# Reshaping a minibinder against a Cryomorphaceae exonuclease

The target is an exonuclease from unclassified Cryomorphaceae, possibly just one domain of it.

Target sequence: MRHFAVDVETANNRRSSICQIGLVEVLDDRVVPVYSSLVRPPGNAYNYHNIRVHGIQPEDTRNSPTFEDVWPDIAAYFAHTVWAHNAPFDFGCLTATLEYYFLPVPTWKKGCTYRETRMGLKKACEHYGIFLLNHHDALADATACGEVLRRVRLERTPDGLRG

Starting minibinder: MQVHEIRFEHDGHEIVVIIWVSARGRVSVRFLSVRIAIYVNPERRRRDGRDYVVVSFYHDIREIKSVELELR

All structures and effects described here are computational predictions, with nothing measured in the lab.

## The third strand and the loops

Is isoleucine in place of the binder's Phe31 a neutral change for predicted binding?

Result: No, it's highly detrimental compared with the starting design, our template until a mutant improves on it. Phe31, on the third strand, rests against target Pro33, Val34 and Leu139 and forms a backbone hydrogen bond with that valine. The mutant finds no reliable pose, suggesting that a smaller, branched side chain cannot replace the ring.

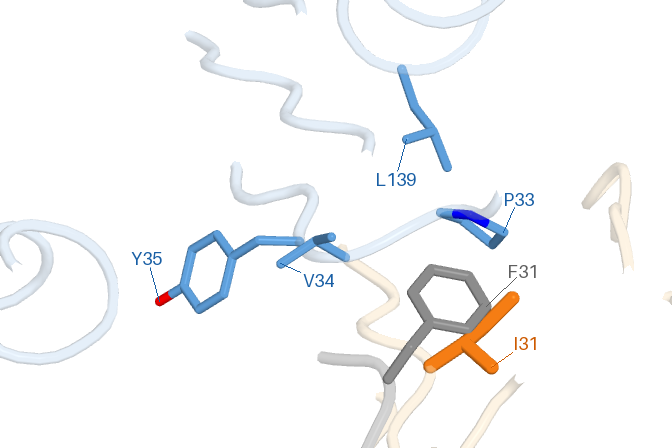
Isoleucine in place of Phe31, overlaid on the template's pose near target Pro33, Val34, Tyr35 and Leu139, with the old side chain gray, the new one orange and target residues blue. These views use one predicted model apiece and draw its polar contacts as dashes; only those that persist from model to model count as bonds in the text.

Would aspartate in place of the binder's Arg35 hurt how it sticks to the target?

Result: Yes, it's predicted to hurt badly. This loop residue makes a backbone hydrogen bond to target Arg30 but also brings two positive charges close together. Reversing the charge might seem helpful, yet the mutant's placement becomes uncertain, and these contacts don't explain why.

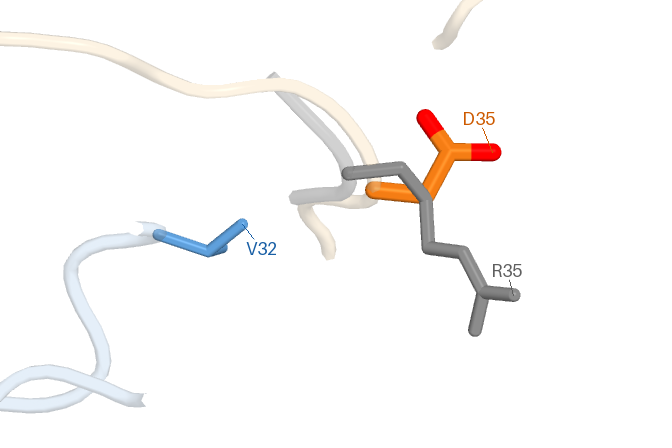
Aspartate in place of Arg35, beside target Val32.

Does arginine in place of the binder's Ile61 impair binding?

Result: Yes, predicted binding is impaired, and the mutant has no dependable pose. Ile61 sits in a loop without any consistent target contact, so there is no obvious lost interaction to blame.

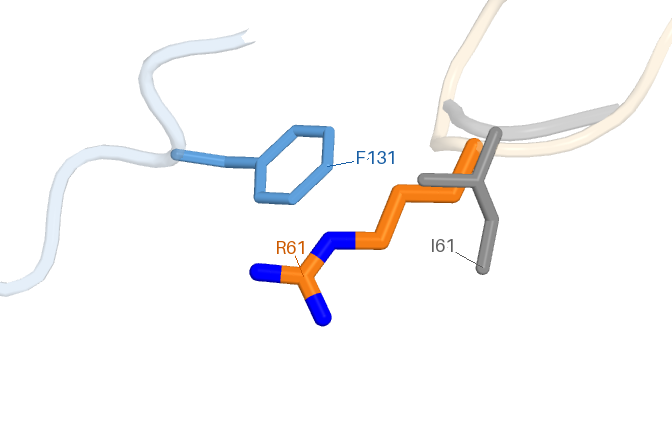
Arginine in place of Ile61, near target Phe131.

Might tryptophan in place of Arg26 make this a weaker binder?

Result: Yes, a weaker binder is predicted. On the binder's third strand, Arg26 hydrogen-bonds to the backbone of target His54 and lies against Ile56 and Asp60. The tryptophan mutant cannot be placed with confidence. A rigid, uncharged ring is probably a poor substitute for arginine's flexible reach and polar tip.

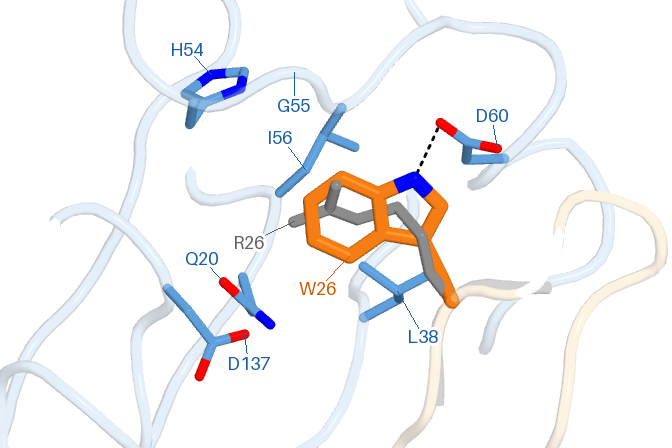
Tryptophan in place of Arg26, with target Leu38, His54, Gly55, Ile56 and Asp60.

Does leucine in place of the binder's Ile38 make the association less stable?

Result: No, the modelled association becomes more stable, and this mutant becomes the template. Both side chains contact target Pro33 from the same loop, while binder Trp20 loses its packing against target Ser37. Leucine branches farther from the backbone and may sit more comfortably, though the contacts alone don't account for the gain.

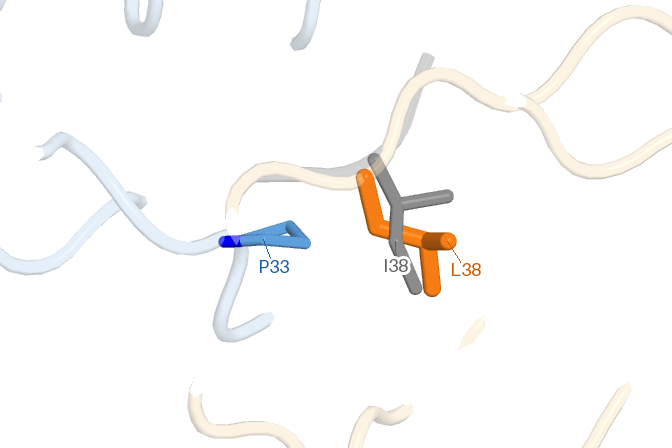
Leucine in place of Ile38, against target Pro33.

How does valine in place of the binder's Phe31 fare against the new template?

Result: It fares far worse in the prediction. Here the phenylalanine reaches target Tyr35 as well as Pro33, Val34 and Leu139. Valine, like isoleucine, leaves no convincing pose, so this patch appears to need more than a small hydrophobic side chain.

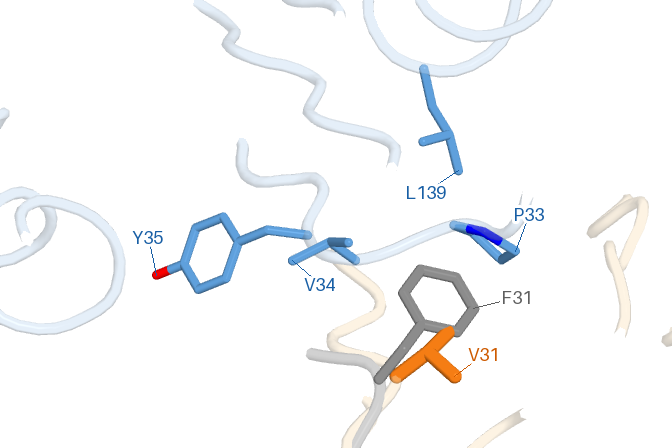
Valine in place of Phe31, overlaid on the template's pose near target Pro33, Val34, Tyr35 and Leu139.

Is leucine in place of the binder's Arg26 a neutral change?

Result: No, it's predicted to be very detrimental. Leucine keeps the packing against target Leu38, Ile56 and Asp60, but gives up arginine's salt bridge to Asp60 and its hydrogen bonds to the His54 and Gly55 backbone. Binder Phe31 also loses its backbone hydrogen bond, and new contacts around target Phe131 don't compensate. Together with the tryptophan mutant, this suggests that arginine's charged tip matters.

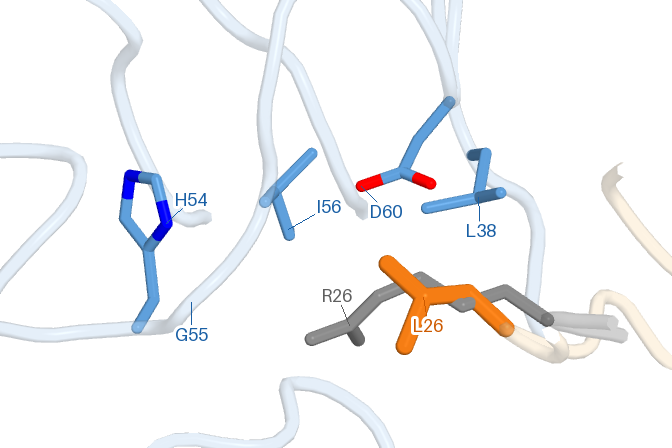
Leucine in place of Arg26, with target Leu38, His54, Gly55, Ile56 and Asp60.

Would arginine in place of the binder's Ile61 hurt on the template carrying Leu38?

Result: No, likely no real effect, and the template stays as it is. The arginine gains a contact with target Phe131, while binder Tyr39 loses a hydrogen bond to target Asn134, perhaps an even trade. The same swap hurt earlier, so its predicted effect depends on the background.

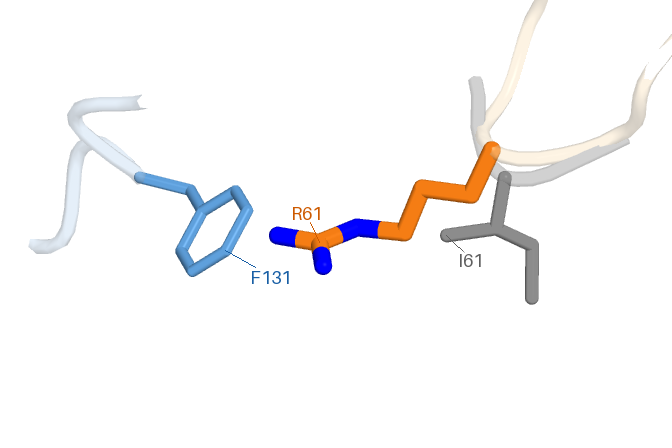
Arginine in place of Ile61, beside target Phe131.

## Across the binder's sheet

Do serine in place of Trp20, tryptophan in place of Arg26 and tyrosine in place of Ser28 together impair the binder?

Result: Yes, predicted binding is severely impaired, with no trustworthy pose. Trp20 only grazes the target, but Arg26 supplies its polar contacts, and Ser28 nestles against target Ser37 while hydrogen-bonding to the backbone of target Leu38. Tryptophan at 26 already hurt alone, and tyrosine may crowd the strand, but the blame cannot be divided among the three swaps.

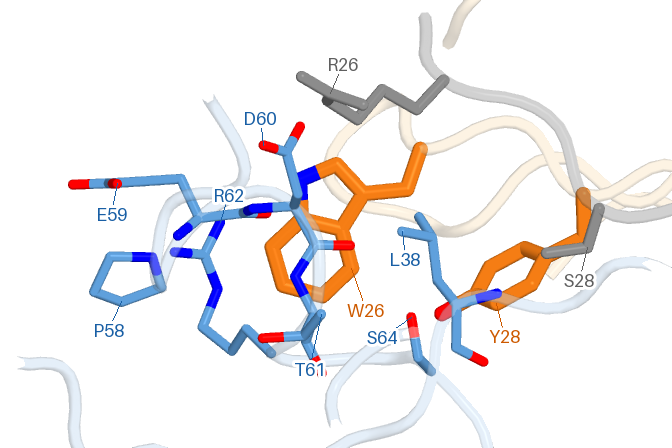
Tryptophan in place of Arg26 and tyrosine in place of Ser28, overlaid on the template's pose near target Leu38, Glu59, Asp60 and Ser64.

Could histidine in place of Asn41 make this a weaker binder?

Result: Not weaker; predicted to be stronger, in fact, so His41 joins the template. Asn41, on the binder's fourth strand, just brushes target Asn134, and histidine makes no lasting contact at this stage. The contacts leave the improvement unexplained.

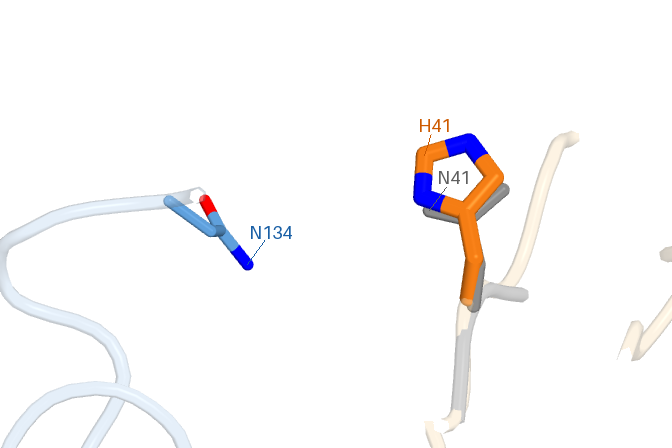
Histidine in place of Asn41, near target Asn134.

## The loop at position 35 and the neighbouring strands

With Leu38 and His41 in the binder, does aspartate in place of Arg35 make the association less stable?

Result: Yes, the modelled association becomes much less stable. In this template, Arg35 lies near the like charges of target Arg2 and Arg30 but forms a salt bridge with Glu25. Aspartate keeps only the backbone hydrogen bond to target Arg30. Losing the bridge may contribute here, although it wasn't seen in the starting design, where this swap also hurt.

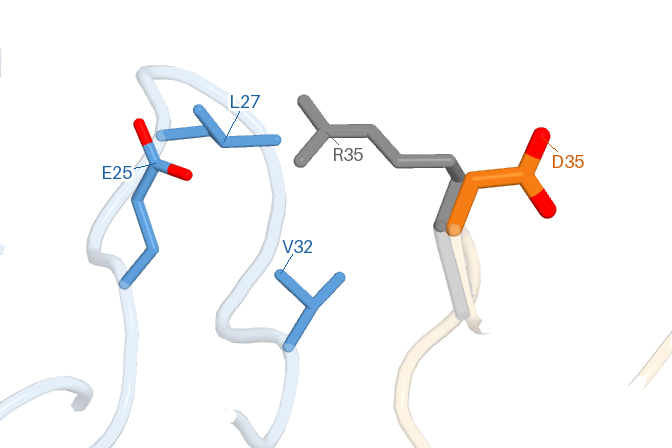
Aspartate in place of Arg35, with target Glu25, Leu27 and Val32.

How does a binder with tyrosine in place of Ser22, methionine in place of Val29 and aspartate in place of Arg35 compare with the template?

Result: It is predicted to fare better, and all three swaps carry forward. On the second strand, Tyr22 trades serine's hydrogen bond to target Asp60 for packing against target Leu38 and Ser64. Met29 keeps the backbone hydrogen bond to target Ser36 and adds packing there. Asp35 again retains only its backbone bond.

Since aspartate alone was damaging, the added packing may outweigh its cost or change its surroundings. No single swap can claim the gain.

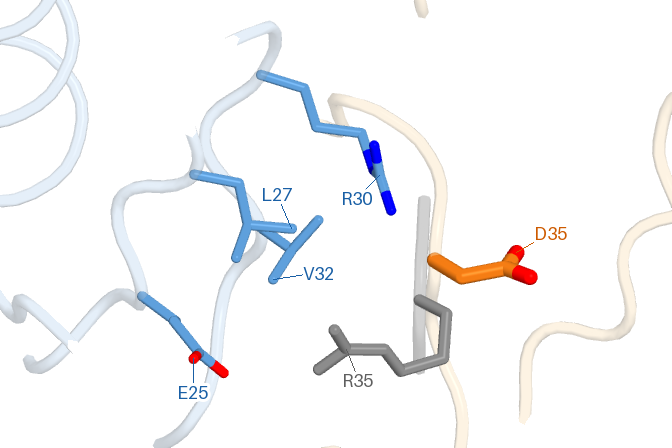
Aspartate in place of Arg35 in the triple mutant, with target Glu25, Leu27, Arg30 and Val32.

Are valine in place of the binder's Arg26, threonine in place of its Arg30 and glutamine in place of its Asp35 a neutral combination?

Result: No, they're predicted to be detrimental. The two shorter side chains make only glancing contact, giving up salt bridges to target Asp60 and Asp73, while Gln35 preserves the backbone bond to target Arg30. Binder Ser28 also loses its hydrogen bond. Removing Arg26 is a plausible cause given the earlier mutants, but it isn't isolated here.

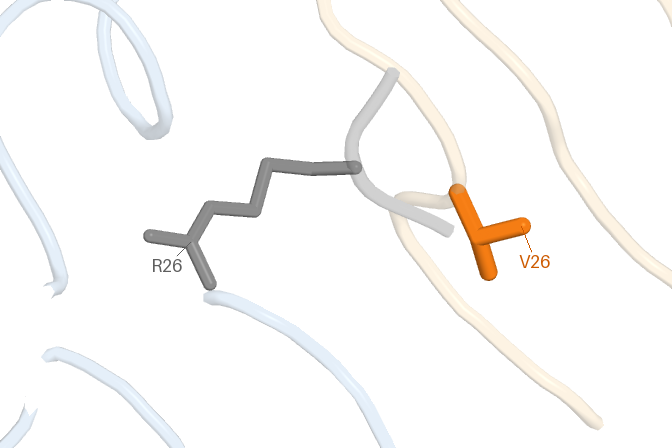
Valine in place of Arg26, with the old binder overlaid on the new pose and no target residue near enough to draw.

Would lysine in place of the binder's Arg30 hurt its hold on the target?

Result: No, the prediction shows no real effect, and the template keeps arginine. Lysine still lies along target Tyr35 but lacks the salt bridge to Asp73. That bridge seems dispensable, at least when a long, positive side chain remains.

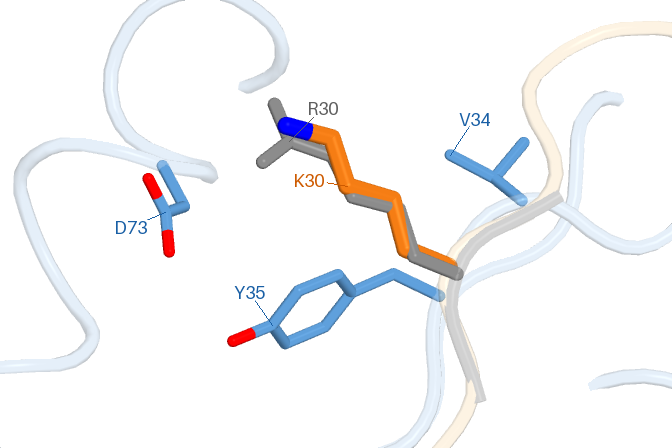
Lysine in place of Arg30, with target Val34, Tyr35 and Asp73.

Does asparagine in place of the binder's Tyr22 impair binding?

Result: Yes, modelled binding is impaired. Asparagine gains a hydrogen bond to the backbone of target Asp60 but loses the ring's packing against target Leu38 and Ser64. In this template, covering that surface seems to be worth more than one polar contact.

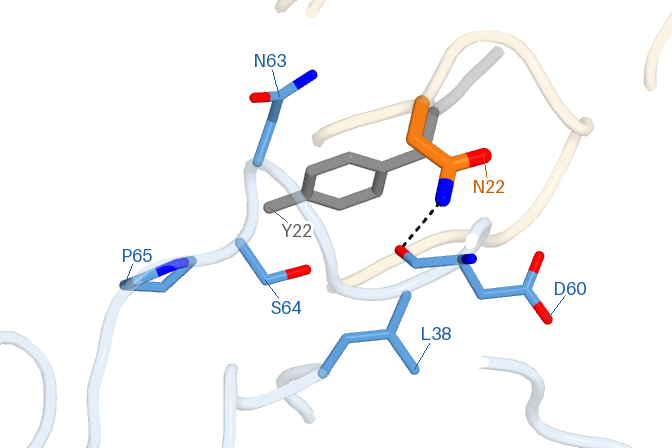
Asparagine in place of Tyr22, with target Leu38, Asp60, Asn63, Ser64 and Pro65.

## The loop beside target Val31 and the outlying strands

Might glycine in place of Ala37 make this a weaker binder?

Result: Not weaker; the prediction is stronger, and Gly37 enters the template. Neither residue does more than skim the target around Arg30 and Val31. Next door, however, binder Leu38 gains a backbone hydrogen bond with target Val31, and binder Tyr58 now contacts target Leu133. Glycine's backbone freedom may let the loop line up with the target strand.

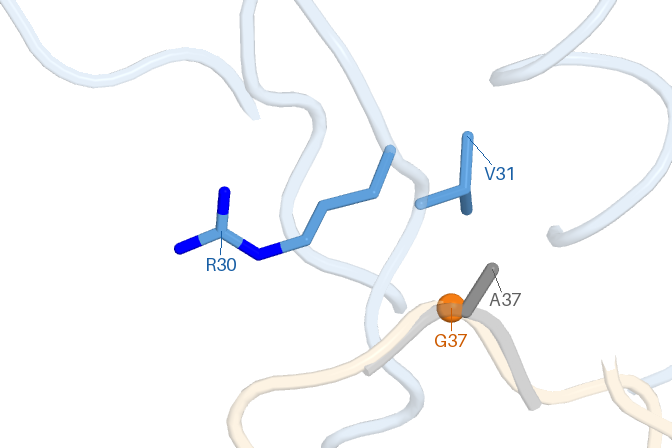
Glycine in place of Ala37, near target Arg30 and Val31.

Does histidine in place of the binder's Lys65 make the association less stable?

Result: No, predicted stability is about the same, and the swap is not kept. Neither residue at this sixth-strand position makes regular contact with the target, which fits the lack of effect.

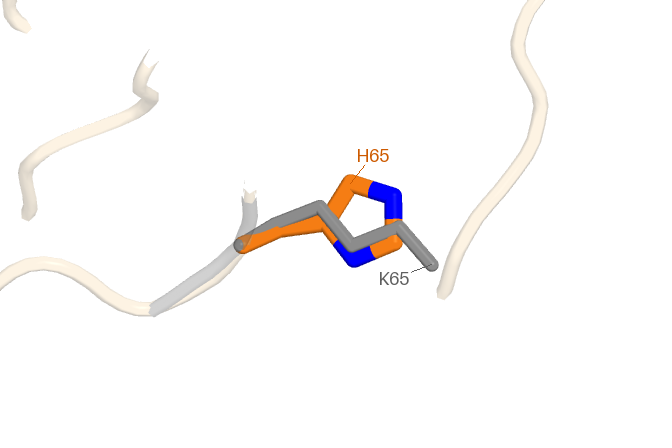
Histidine in place of Lys65, with no target residue near enough to draw.

How does a binder with phenylalanine in place of His4, lysine in place of Arg30 and valine in place of Ile36 fare against the template?

Result: It fares about equally in the prediction, so the template stands. Position 4, on the first strand, has no stable target contact either way, and loop position 36 touches only lightly. Lys30 again keeps target Tyr35 and lets go of Asp73, matching its neutral behaviour alone.

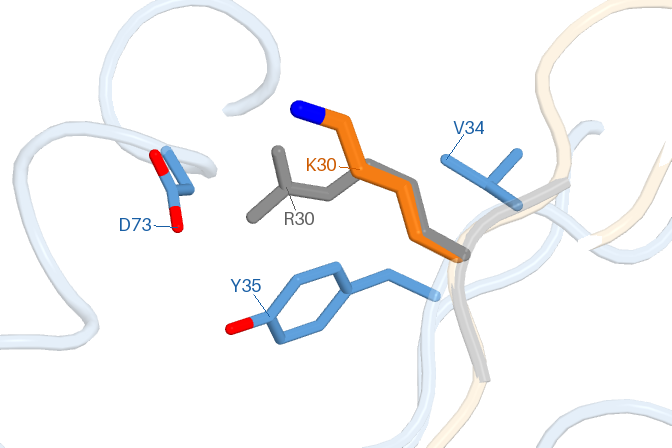
Lysine in place of Arg30 in the triple mutant, with target Val34, Tyr35 and Asp73.

## What this target wants

The best design carries Tyr22, Met29, Asp35, Gly37, Leu38 and His41. It is predicted to bind far better than the starting design, with a confidently modelled interface.

Final sequence: MQVHEIRFEHDGHEIVVIIWVYARGRVSMRFLSVDIGLYVHPERRRRDGRDYVVVSFYHDIREIKSVELELR

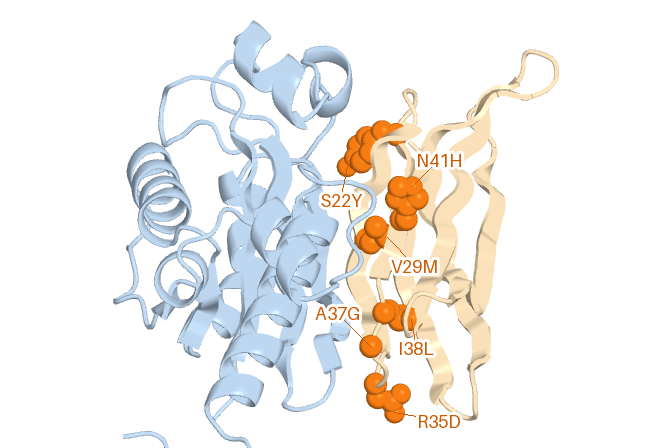
The whole final complex, with the target pale blue, the binder pale orange and side chains that differ from the start as orange spheres.

The predictions favor a binder that pairs its backbone with the target's strands: positions 29, 31 and 38 bond to target Ser36, Val34 and Val31. Two side chains stand out as anchors. Phe31 covers the hydrophobic patch at target Pro33, Val34 and Leu139, and Arg26 reaches target Asp60 and the nearby backbone. Small branched residues at 31 and uncharged ones at 26 are the swaps to avoid.

Around these anchors, the models prefer tyrosine to asparagine at binder position 22, and favor glycine at 37, leucine at 38 and histidine at 41, which in the final complex contacts target Leu133 and Asn134. Position 30 accepts either arginine or lysine along target Tyr35. Binder Tyr39 spreads across target Phe131 to Asn134, Ala140 and Thr143, and binder Arg24 makes a second salt bridge to target Asp60, though neither was varied.

Aspartate at binder position 35 calls for caution. It appears in an improved design only when introduced with Tyr22 and Met29, and on its own it is predicted to weaken binding sharply.